Antibody variants against a ketosteroid isomerase homolog

The target, a ketosteroid isomerase homolog: MTDGPELDPVSVAVRFNECINRRDPDAMSDLMSEDHCFVDTEGAVISGRQPCLDAWRVFFASFPDYRNHFASIIVRGGVATAVGHSVCSEPSLAGPALWTAVVRQNKVAEWRVYADTPEARTRLAIRQD

The starting antibody Fv, with heavy (HC) and light (LC) chains each numbered sequentially: VH: QVQLVQSGAEVKKPGASVKVSCKASGYTLKVYFMHWVRQAPGQGLEWMGRILLNSDLIKYAPRLQDRVTMTRDTSTSTVYMELSSLRSEDTAVYYCARPKMAFGGIKYWGQGTTVTVSS VL: DVVMTQSPLSLPVTLGQPASISCKSSQSLELYLGDNALNWFQQRPGQSPRRLIYEASIRDSGVPDRFSGSGSGTDFTLKISRVEAEDVGVYYCMQNRQFPYTFGQGTRLEIK

The two are predicted to dock like this:
């Protein structure tokens, strides 16, 4: 068990996204809590660190050019909220997106992706651009 | 746009196996969970498991894990569910279902495949 | 396994009147941000199920606004503000918070 310096939630979320962008599930595992879950744009849940990593490994193999690009990221109460877009040769995986990372004890407890809609922005208290 | 077309009705004897197919069309994303759900006559819905298409990532409902096998044929965009050691209580309509997005929930349903197990 | 319990199991309703269906889970379905992994499906006679609501309260596209979902934690409700003849069928809740995914027993809605 390693008690490293406490990181702000933005740093943890950015590091987690960097692992996604470089397809590094081992490094992602180090940033996930045991009870980690992934939530997609329709609220479907994959629960548990290992089930989430298994899904990411297949995703990385299937979409080797997928990347998330954060334009902005803010934090409120241990939750990092990012605005940006995804890039991928698969059109259904590309375009504007929002993310939240619930960060506890330097680990991501929940990684969630949202379609970038006015409803999602209101729900996440994101100011109009 | 998305269509899930299942194989036709089957009549089986106890102890046999059945293999139901589900073919997806009108959808370009090739990485998504396909779920299987069954419904006995006059009964509710029972989730049987899921397979991530284009991989061997499978989860079975624990109650069925000893008898169910899910496989795929990526060249035909088809997923299969095989249930072995059939009993009369396996008589049901078997549905395939998939999400809109790769890891999402259950949204699009096939037409169902009736499997009748009779002695 | 998470047990999903629906009530009532049979719901006769007069056309144009409201209907309400309860779904209770044996464990919390809540996520860290307060969303809930609870879905509602409708199955009309002779048809495949159709998703109505996801995340306890979000209507799927194409679902009439007379359908609404509410609740959190372990207690959830599906409401139909004015029942129409096309609403006849069986309604199921389903949790996808944890494996295995589980459904309620179903509520049969009929026009009396």
């Amino acid at each position: 068990m390693t008690d490293g310096p406490e990181l702000d939630p933005v740093s943890v979320a950015v590091r987690f996204n960097e692992c996604i962008n470089r397809r590094d599930p081992d490094a992602m595992s180090d940033l996930m809590s045991e009870d980690h879950c992934f939530v997609d744009t329709e609220g479907a849940v994959i629960s548990g660190r290992q089930p989430c990593l298994d899904a990411w490994r297949v995703f990385f193999a299937s979409f080797p050019d997928y990347r998330n690009h954060f334009a902005s990221i803010i934090v409120r109460g241990g939750v990092a909220t990012a605005v940006g877009h995804s890039v991928c040769s698969e059109p259904s995986l590309a375009g504007p997106a929002l993310w939240t990372a619930v960060v506890r004890q330097n680990k991501v407890a929940e990684w969630r992706v949202y379609a970038d809609t006015p409803e999602a922005r209101t729900r996440l208290a994101i100011r109009q651009d | 746009q998305v269509q899930l077309v299942q194989s036709g009705a089957e009549v089986k004897k106890p102890g046999a196996s059945v293999k139901v197919s589900c073919k997806a069309s009108g959808y370009t994303l090739k990485v998504y969970f396909m779920h299987w759900v069954r419904q006995a006559p006059g009964q509710g819905l029972e989730w049987m498991g899921r397979i991530l298409l284009n991989s061997d990532l499978i989860k079975y409902a624990p109650r069925l894990q000893d008898r169910v096998t899910m496989t795929r044929d990526t060249s035909t965009s088809t997923v299969y569910m095989e249930l072995s050691s059939l009993r009369s209580e396996d008589t049901a309509v078997y549905y395939c279902a998939r999400p809109k997005m790769a890891f999402g929930g259950i949204k699009y349903w096939g037409q169902g495949t009736t499997v009748t197990v009779s002695s | 396994d998470v047990v999903m319990t629906q009530s009532p199991l049979s719901l006769p309703v007069t056309l144009g009147q409201p209907a309400s269906i309860s779904c209770k889970s044996s464990q919390s379905l809540e996520l860290y941000l307060g969303d809930n992994a609870l879905n509602w499906f409708q199955q009309r006679p002779g048809q495949s199920p159709r998703r109505l609501i996801y995340e306890a309260s979000i209507r799927d596209s194409g679902v009439p606004d007379r359908f609404s979902g509410s609740g959190s934690g372990t207690d959830f409700t599906l409401k139909i503000s004015r029942v129409e003849a096309e609403d006849v069928g069986v309604y199921y809740c389903m949790q996808n918070r944890q494996f295995p995914y589980t459904f309620g027993q179903g509520t049969r809605l009929e026009i009396k």

All structures and binding outcomes here are computed, not measured.

1. Relative to the starting design, HC N54S makes the predicted interaction neither stronger nor weaker. In CDR-H2, Asn54 only grazes target Val58 and Ser62, and serine does the same. One small polar side chain replaces another at the margin, and the starting sequence remains the working design.

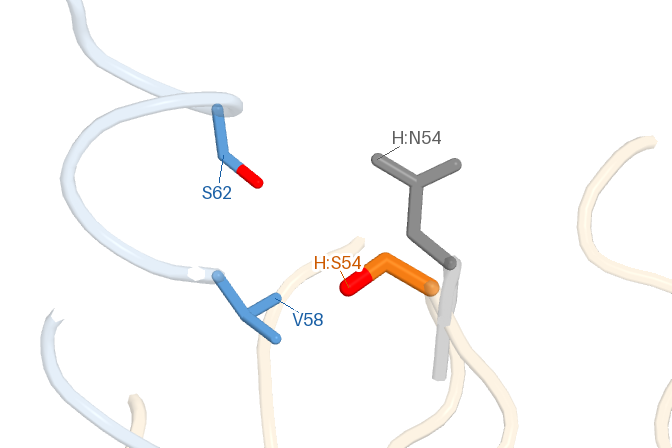
HC N54S with target Val58 and Ser62, showing the old side chain in gray, the new in orange and target residues in blue. Here and below, any dashes link polar atoms that lie close in one sampled model; the text counts only contacts that most of the models share.

2. One would expect the LC L33F variant to bind more weakly than the working design. Leu33 in CDR-L1 rests against target Val79, Thr100 and Val102. Phenylalanine gives up Val102 and reaches target Arg123 and Leu124. Neighboring LC Tyr32 gains target Val79 but loses target Ala109 and a hydrogen bond to target Asp35. The larger ring probably shifts the loop out of its preferred fit, and leucine stays.

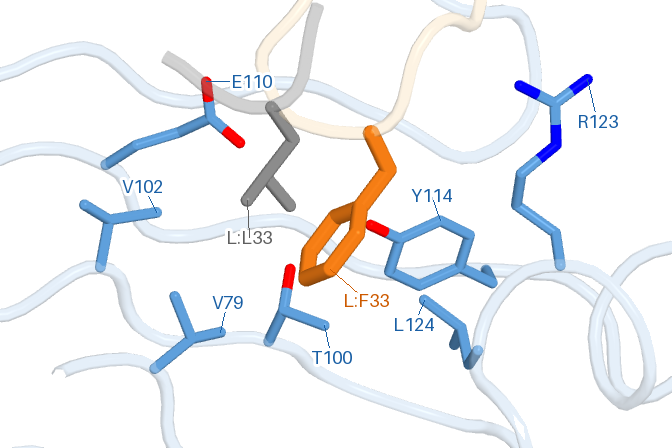
LC L33F with target Val79, Thr100, Val102, Arg123 and Leu124.

3. Swap in HC T28H and the antibody is predicted to bind much like the working design. Thr28 in CDR-H1 scarcely reaches target Glu90, whereas histidine hydrogen-bonds to it. A bond at the rim competes with water, which may explain why it adds so little. The mutation is not kept.

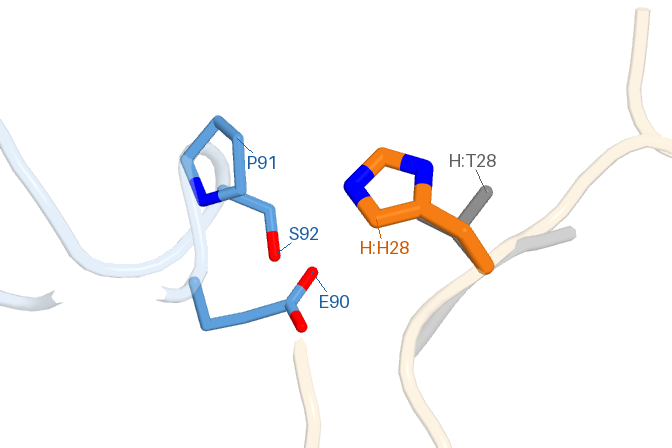
HC T28H with target Glu90, Pro91 and Ser92.

4. Should the antibody carry LC N96D, its computed affinity holds steady. Asn96 in CDR-L3 brushes target Gly43, Ala44 and Val45, and aspartate brushes only the last two. The side chains are similar in shape, and none of these target residues offers the new charge a salt bridge. Asparagine stays.

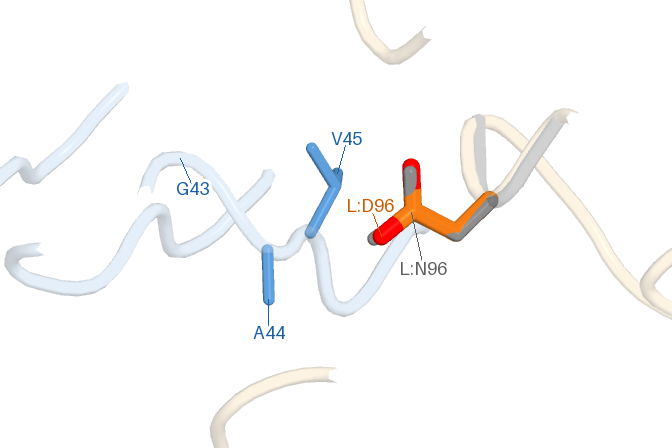
LC N96D with target Gly43, Ala44 and Val45.

5. Here is the call for LC Y32P: predicted binding is sharply up. Tyr32 in CDR-L1 lies against target Val102, Arg104, Ala109 and Glu110, with a hydrogen bond to target Asp35 and a backbone hydrogen bond to Glu110. Proline loses both bonds but retains most of the packing, adds target Cys37 and forms a backbone hydrogen bond with Arg104. LC Leu33 takes over the bond to Glu110, LC Leu31 also meets Cys37, and HC Lys107 gains a salt bridge to target Glu42. Proline restricts the backbone, so it plausibly holds the loop in a shape suited to these target strands. This variant becomes the working design.

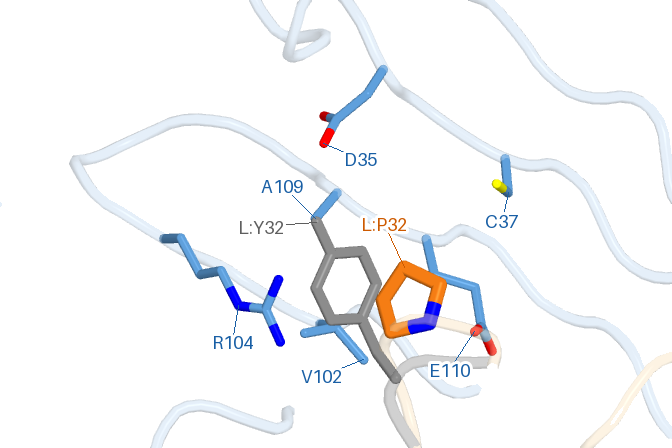
LC Y32P with target Asp35, Cys37, Val102, Arg104, Ala109 and Glu110.

6. Relative to the working design, HC T28R leaves the modelled interaction about as strong. Threonine's faint contact with target Glu90 gives way to arginine lying against target Pro91. No salt bridge appears: opposite charges can be near each other without pairing. Threonine stays.

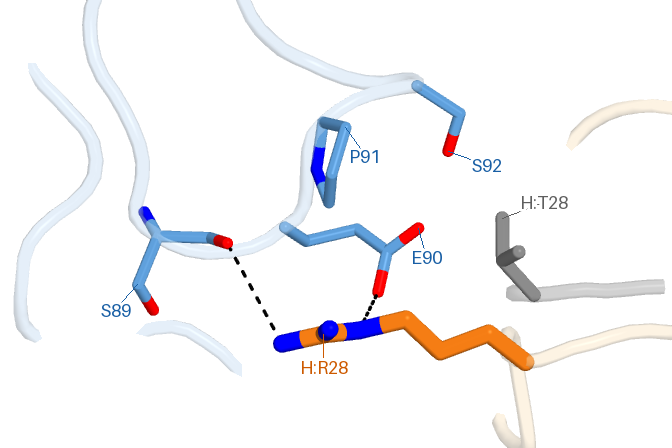
HC T28R with target Ser89, Glu90, Pro91 and Ser92.

7. One would expect the LC F99L variant to bind more tightly than the working design. Neither residue at this CDR-L3 position makes a lasting target contact, so direct contacts do not explain the gain. Elsewhere, LC Glu55 gains packing and a hydrogen bond at target Gly43, while LC Arg51 and Asn96 lose bonds to the backbone of that target loop. The smaller side chain may let the antibody's loops settle differently. The mutation is carried forward.

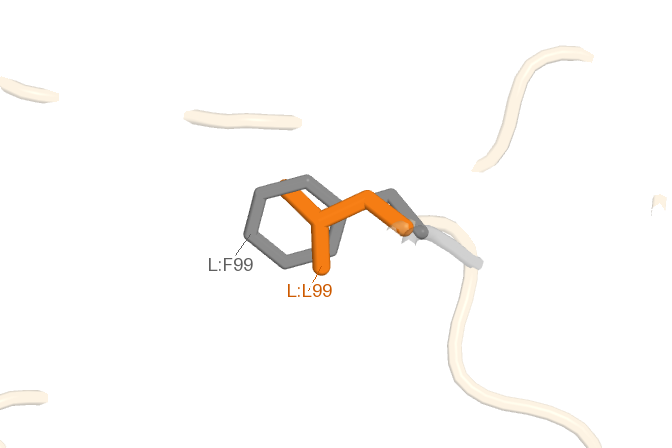
LC F99L, with no target residue near enough to be drawn.

8. Swap in LC L31D and the antibody ends up a far weaker binder in the prediction. Leu31 in CDR-L1 covers target Val45. With aspartate, the antibody cannot be placed reliably on the target, so its new contacts are unknown. A likely cause is the cost of stripping water from a carboxylate to set it against a nonpolar patch. Leucine stays.

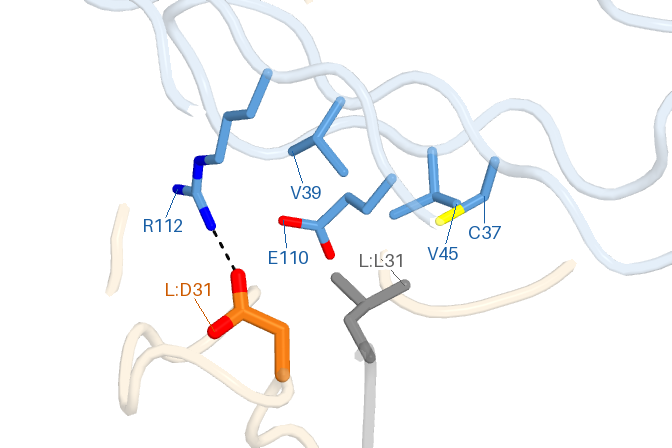
LC L31D with target Cys37, Val39, Val45, Glu110 and Arg112.

9. Should the antibody carry HC G105S, its predicted affinity falls steeply. Gly105 in CDR-H3 only skims target Ala44, whereas serine presses against it, and the hydrogen bond to the target Gly43 backbone passes from LC Glu55 to LC Asn96. More contact need not help: the space may be too tight for a side chain, or the loop may need backbone angles that favor glycine. The mutation is dropped.

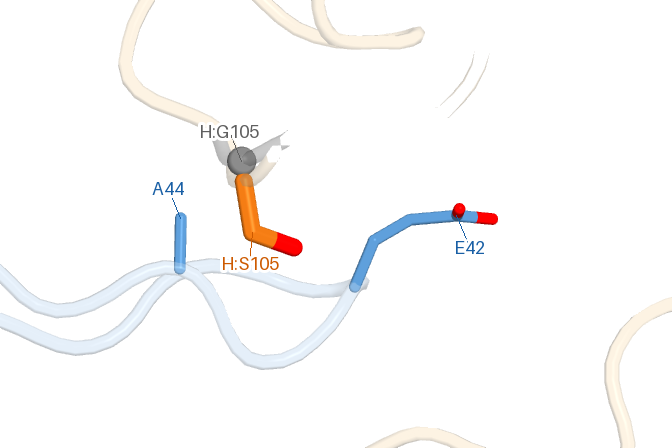
HC G105S with target Glu42 and Ala44.

10. The call for HC P99G is that computed binding is up. Pro99 in CDR-H3 has no persistent target contact, and glycine only just reaches target Glu42. The gains lie elsewhere: HC Phe33, Ala102 and Phe103 now meet target Ile46, Phe59 and Trp56, respectively. LC Arg51 loses its salt bridge to Glu42, and LC Glu55 its bond to target Gly43. A freer backbone seems to let CDR-H3 settle onto the hydrophobic surface, outweighing those losses. The mutation joins the working design.

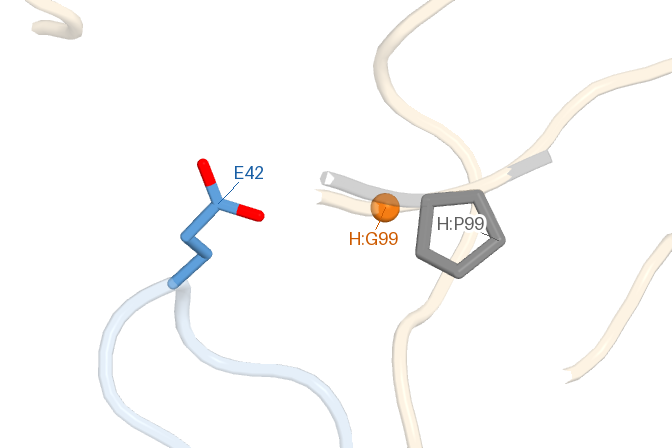
HC P99G with target Glu42.

11. Relative to the working design, HC A102F makes the predicted interaction neither stronger nor weaker. Ala102 in CDR-H3 touches target Phe59, and phenylalanine extends this to target Val58 and Phe63. The contacts do not explain why the extra nonpolar packing earns nothing. Alanine stays.

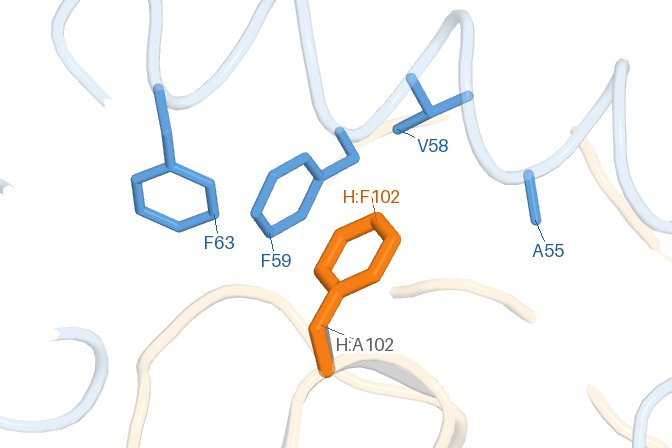
HC A102F with target Ala55, Val58, Phe59 and Phe63.

12. One would expect the HC L52Q variant to bind about as tightly as the working design. Leu52 in CDR-H2 leans on target Val58, and glutamine preserves that contact despite its polar tip. HC Tyr27 gains target Ser92, while HC Thr28 loses the hydrogen bond it now makes to target Glu90 in the working design. The mutation is not kept.

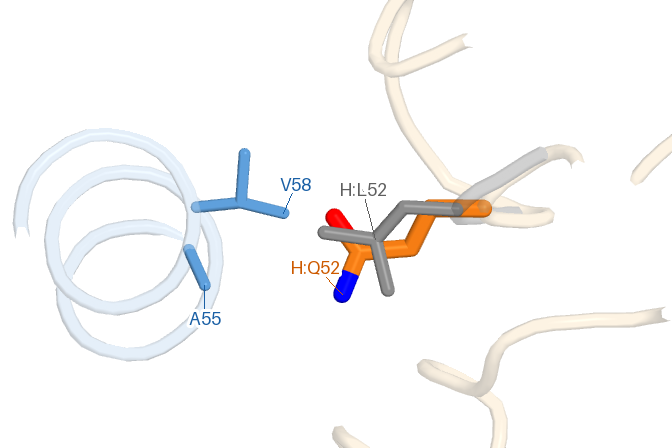
HC L52Q with target Ala55 and Val58.

13. Swap in HC L52D and the modelled antibody binds much like the working design. The shorter aspartate nearly loses target Val58. HC Phe103 picks up that residue while letting go of target Phe38 and Trp56, and HC Met101 meets target Asp40. Since leucine, glutamine and aspartate all serve, position 52 probably contributes little. Leucine stays.

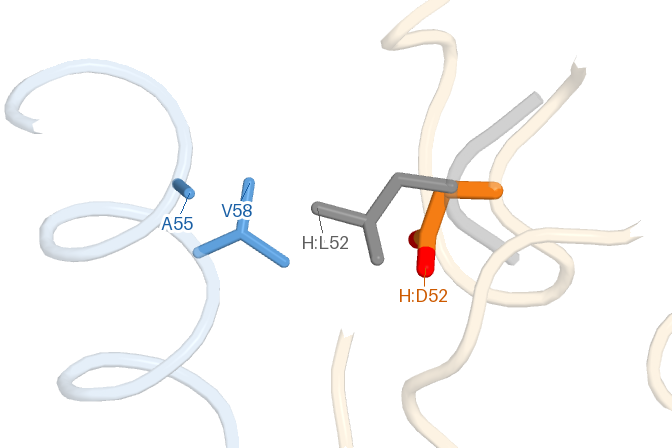
HC L52D with target Ala55 and Val58.

14. Should the antibody carry LC I58Q, its affinity is expected to hold steady. Ile58 in CDR-L2 hardly meets target Arg123, whereas glutamine lies against it. That arginine already forms salt bridges with LC Asp35 and Glu55, so further packing may matter little. Isoleucine stays.

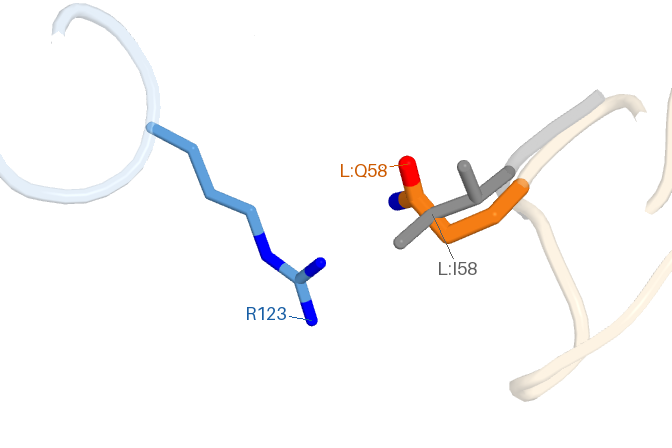
LC I58Q with target Arg123.

15. For LC Y54G, the call is that predicted binding is flat. This framework tyrosine covers target Glu42 and Gly43, and glycine keeps no stable contact. A ring lying on a polar loop apparently supplies little binding energy. The working design is unchanged.

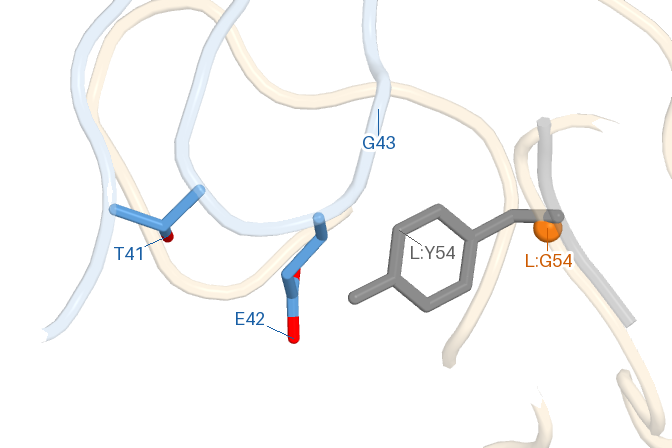
LC Y54G with target Thr41, Glu42 and Gly43.

16. Relative to the working design, HC L57K neither strengthens nor weakens the computed interaction. Leu57 in CDR-H2 sits against Asp54 and Ala55 on a target helix. Lysine keeps only Asp54, without forming a salt bridge. HC Tyr27 and Lys30 gain hydrogen bonds to target Ser92 and Ser62, respectively, while HC Thr28 loses its bond to target Glu90. These small changes may cancel, and leucine stays.

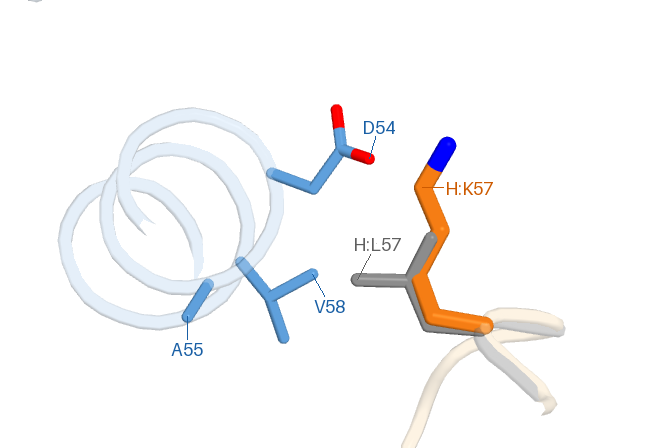
HC L57K with target Asp54, Ala55 and Val58.

The best design overall carries LC Y32P, LC F99L and HC P99G, and is predicted to bind far more tightly than the starting design.

Its sequence: VH: QVQLVQSGAEVKKPGASVKVSCKASGYTLKVYFMHWVRQAPGQGLEWMGRILLNSDLIKYAPRLQDRVTMTRDTSTSTVYMELSSLRSEDTAVYYCARGKMAFGGIKYWGQGTTVTVSS VL: DVVMTQSPLSLPVTLGQPASISCKSSQSLELPLGDNALNWFQQRPGQSPRRLIYEASIRDSGVPDRFSGSGSGTDFTLKISRVEAEDVGVYYCMQNRQLPYTFGQGTRLEIK

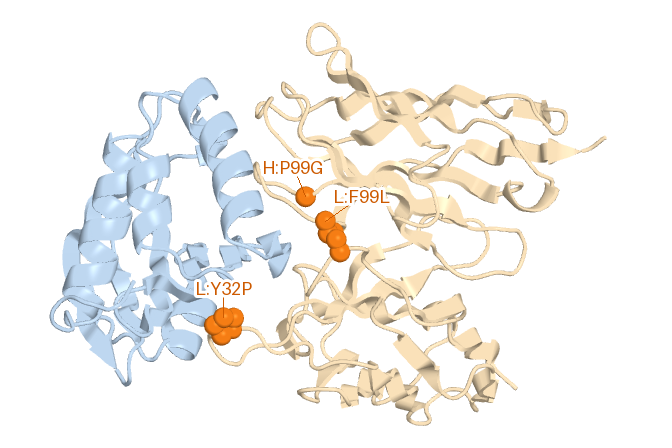
The whole final complex, with the target in pale blue, the antibody in pale orange and side chains that differ from the start as orange spheres.

Against this target, the predictions favor nonpolar side chains on two patches. In CDR-L1, LC Leu31, Pro32 and Leu33 cover the target strands around Cys37, Val45, Val79 and Val102, with backbone hydrogen bonds to target Arg104 and Glu110. In CDR-H3, the aromatic HC Phe103 sits among target Phe38, Ile46, Ala55, Trp56 and Phe59. Complementary charges accompany these patches: LC Asp35 and Glu55 pair with target Arg112 and Arg123, and HC Lys107 pairs with target Glu42. No variant alters Phe103 or these charged residues, so their importance is inferred from contacts alone.

Loop shape appears to matter as much as coverage. The predictions favor proline at LC 32, glycine at HC 99 and 105, and leucine over phenylalanine at LC 99. They disfavor a negative charge at LC 31, a bulky ring at LC 33 and even a small side chain at HC 105. They are indifferent to the mutations tried at HC 28, 52, 54, 57 and 102 and at LC 54, 58 and 96, where gaining or losing a contact leaves predicted affinity about the same.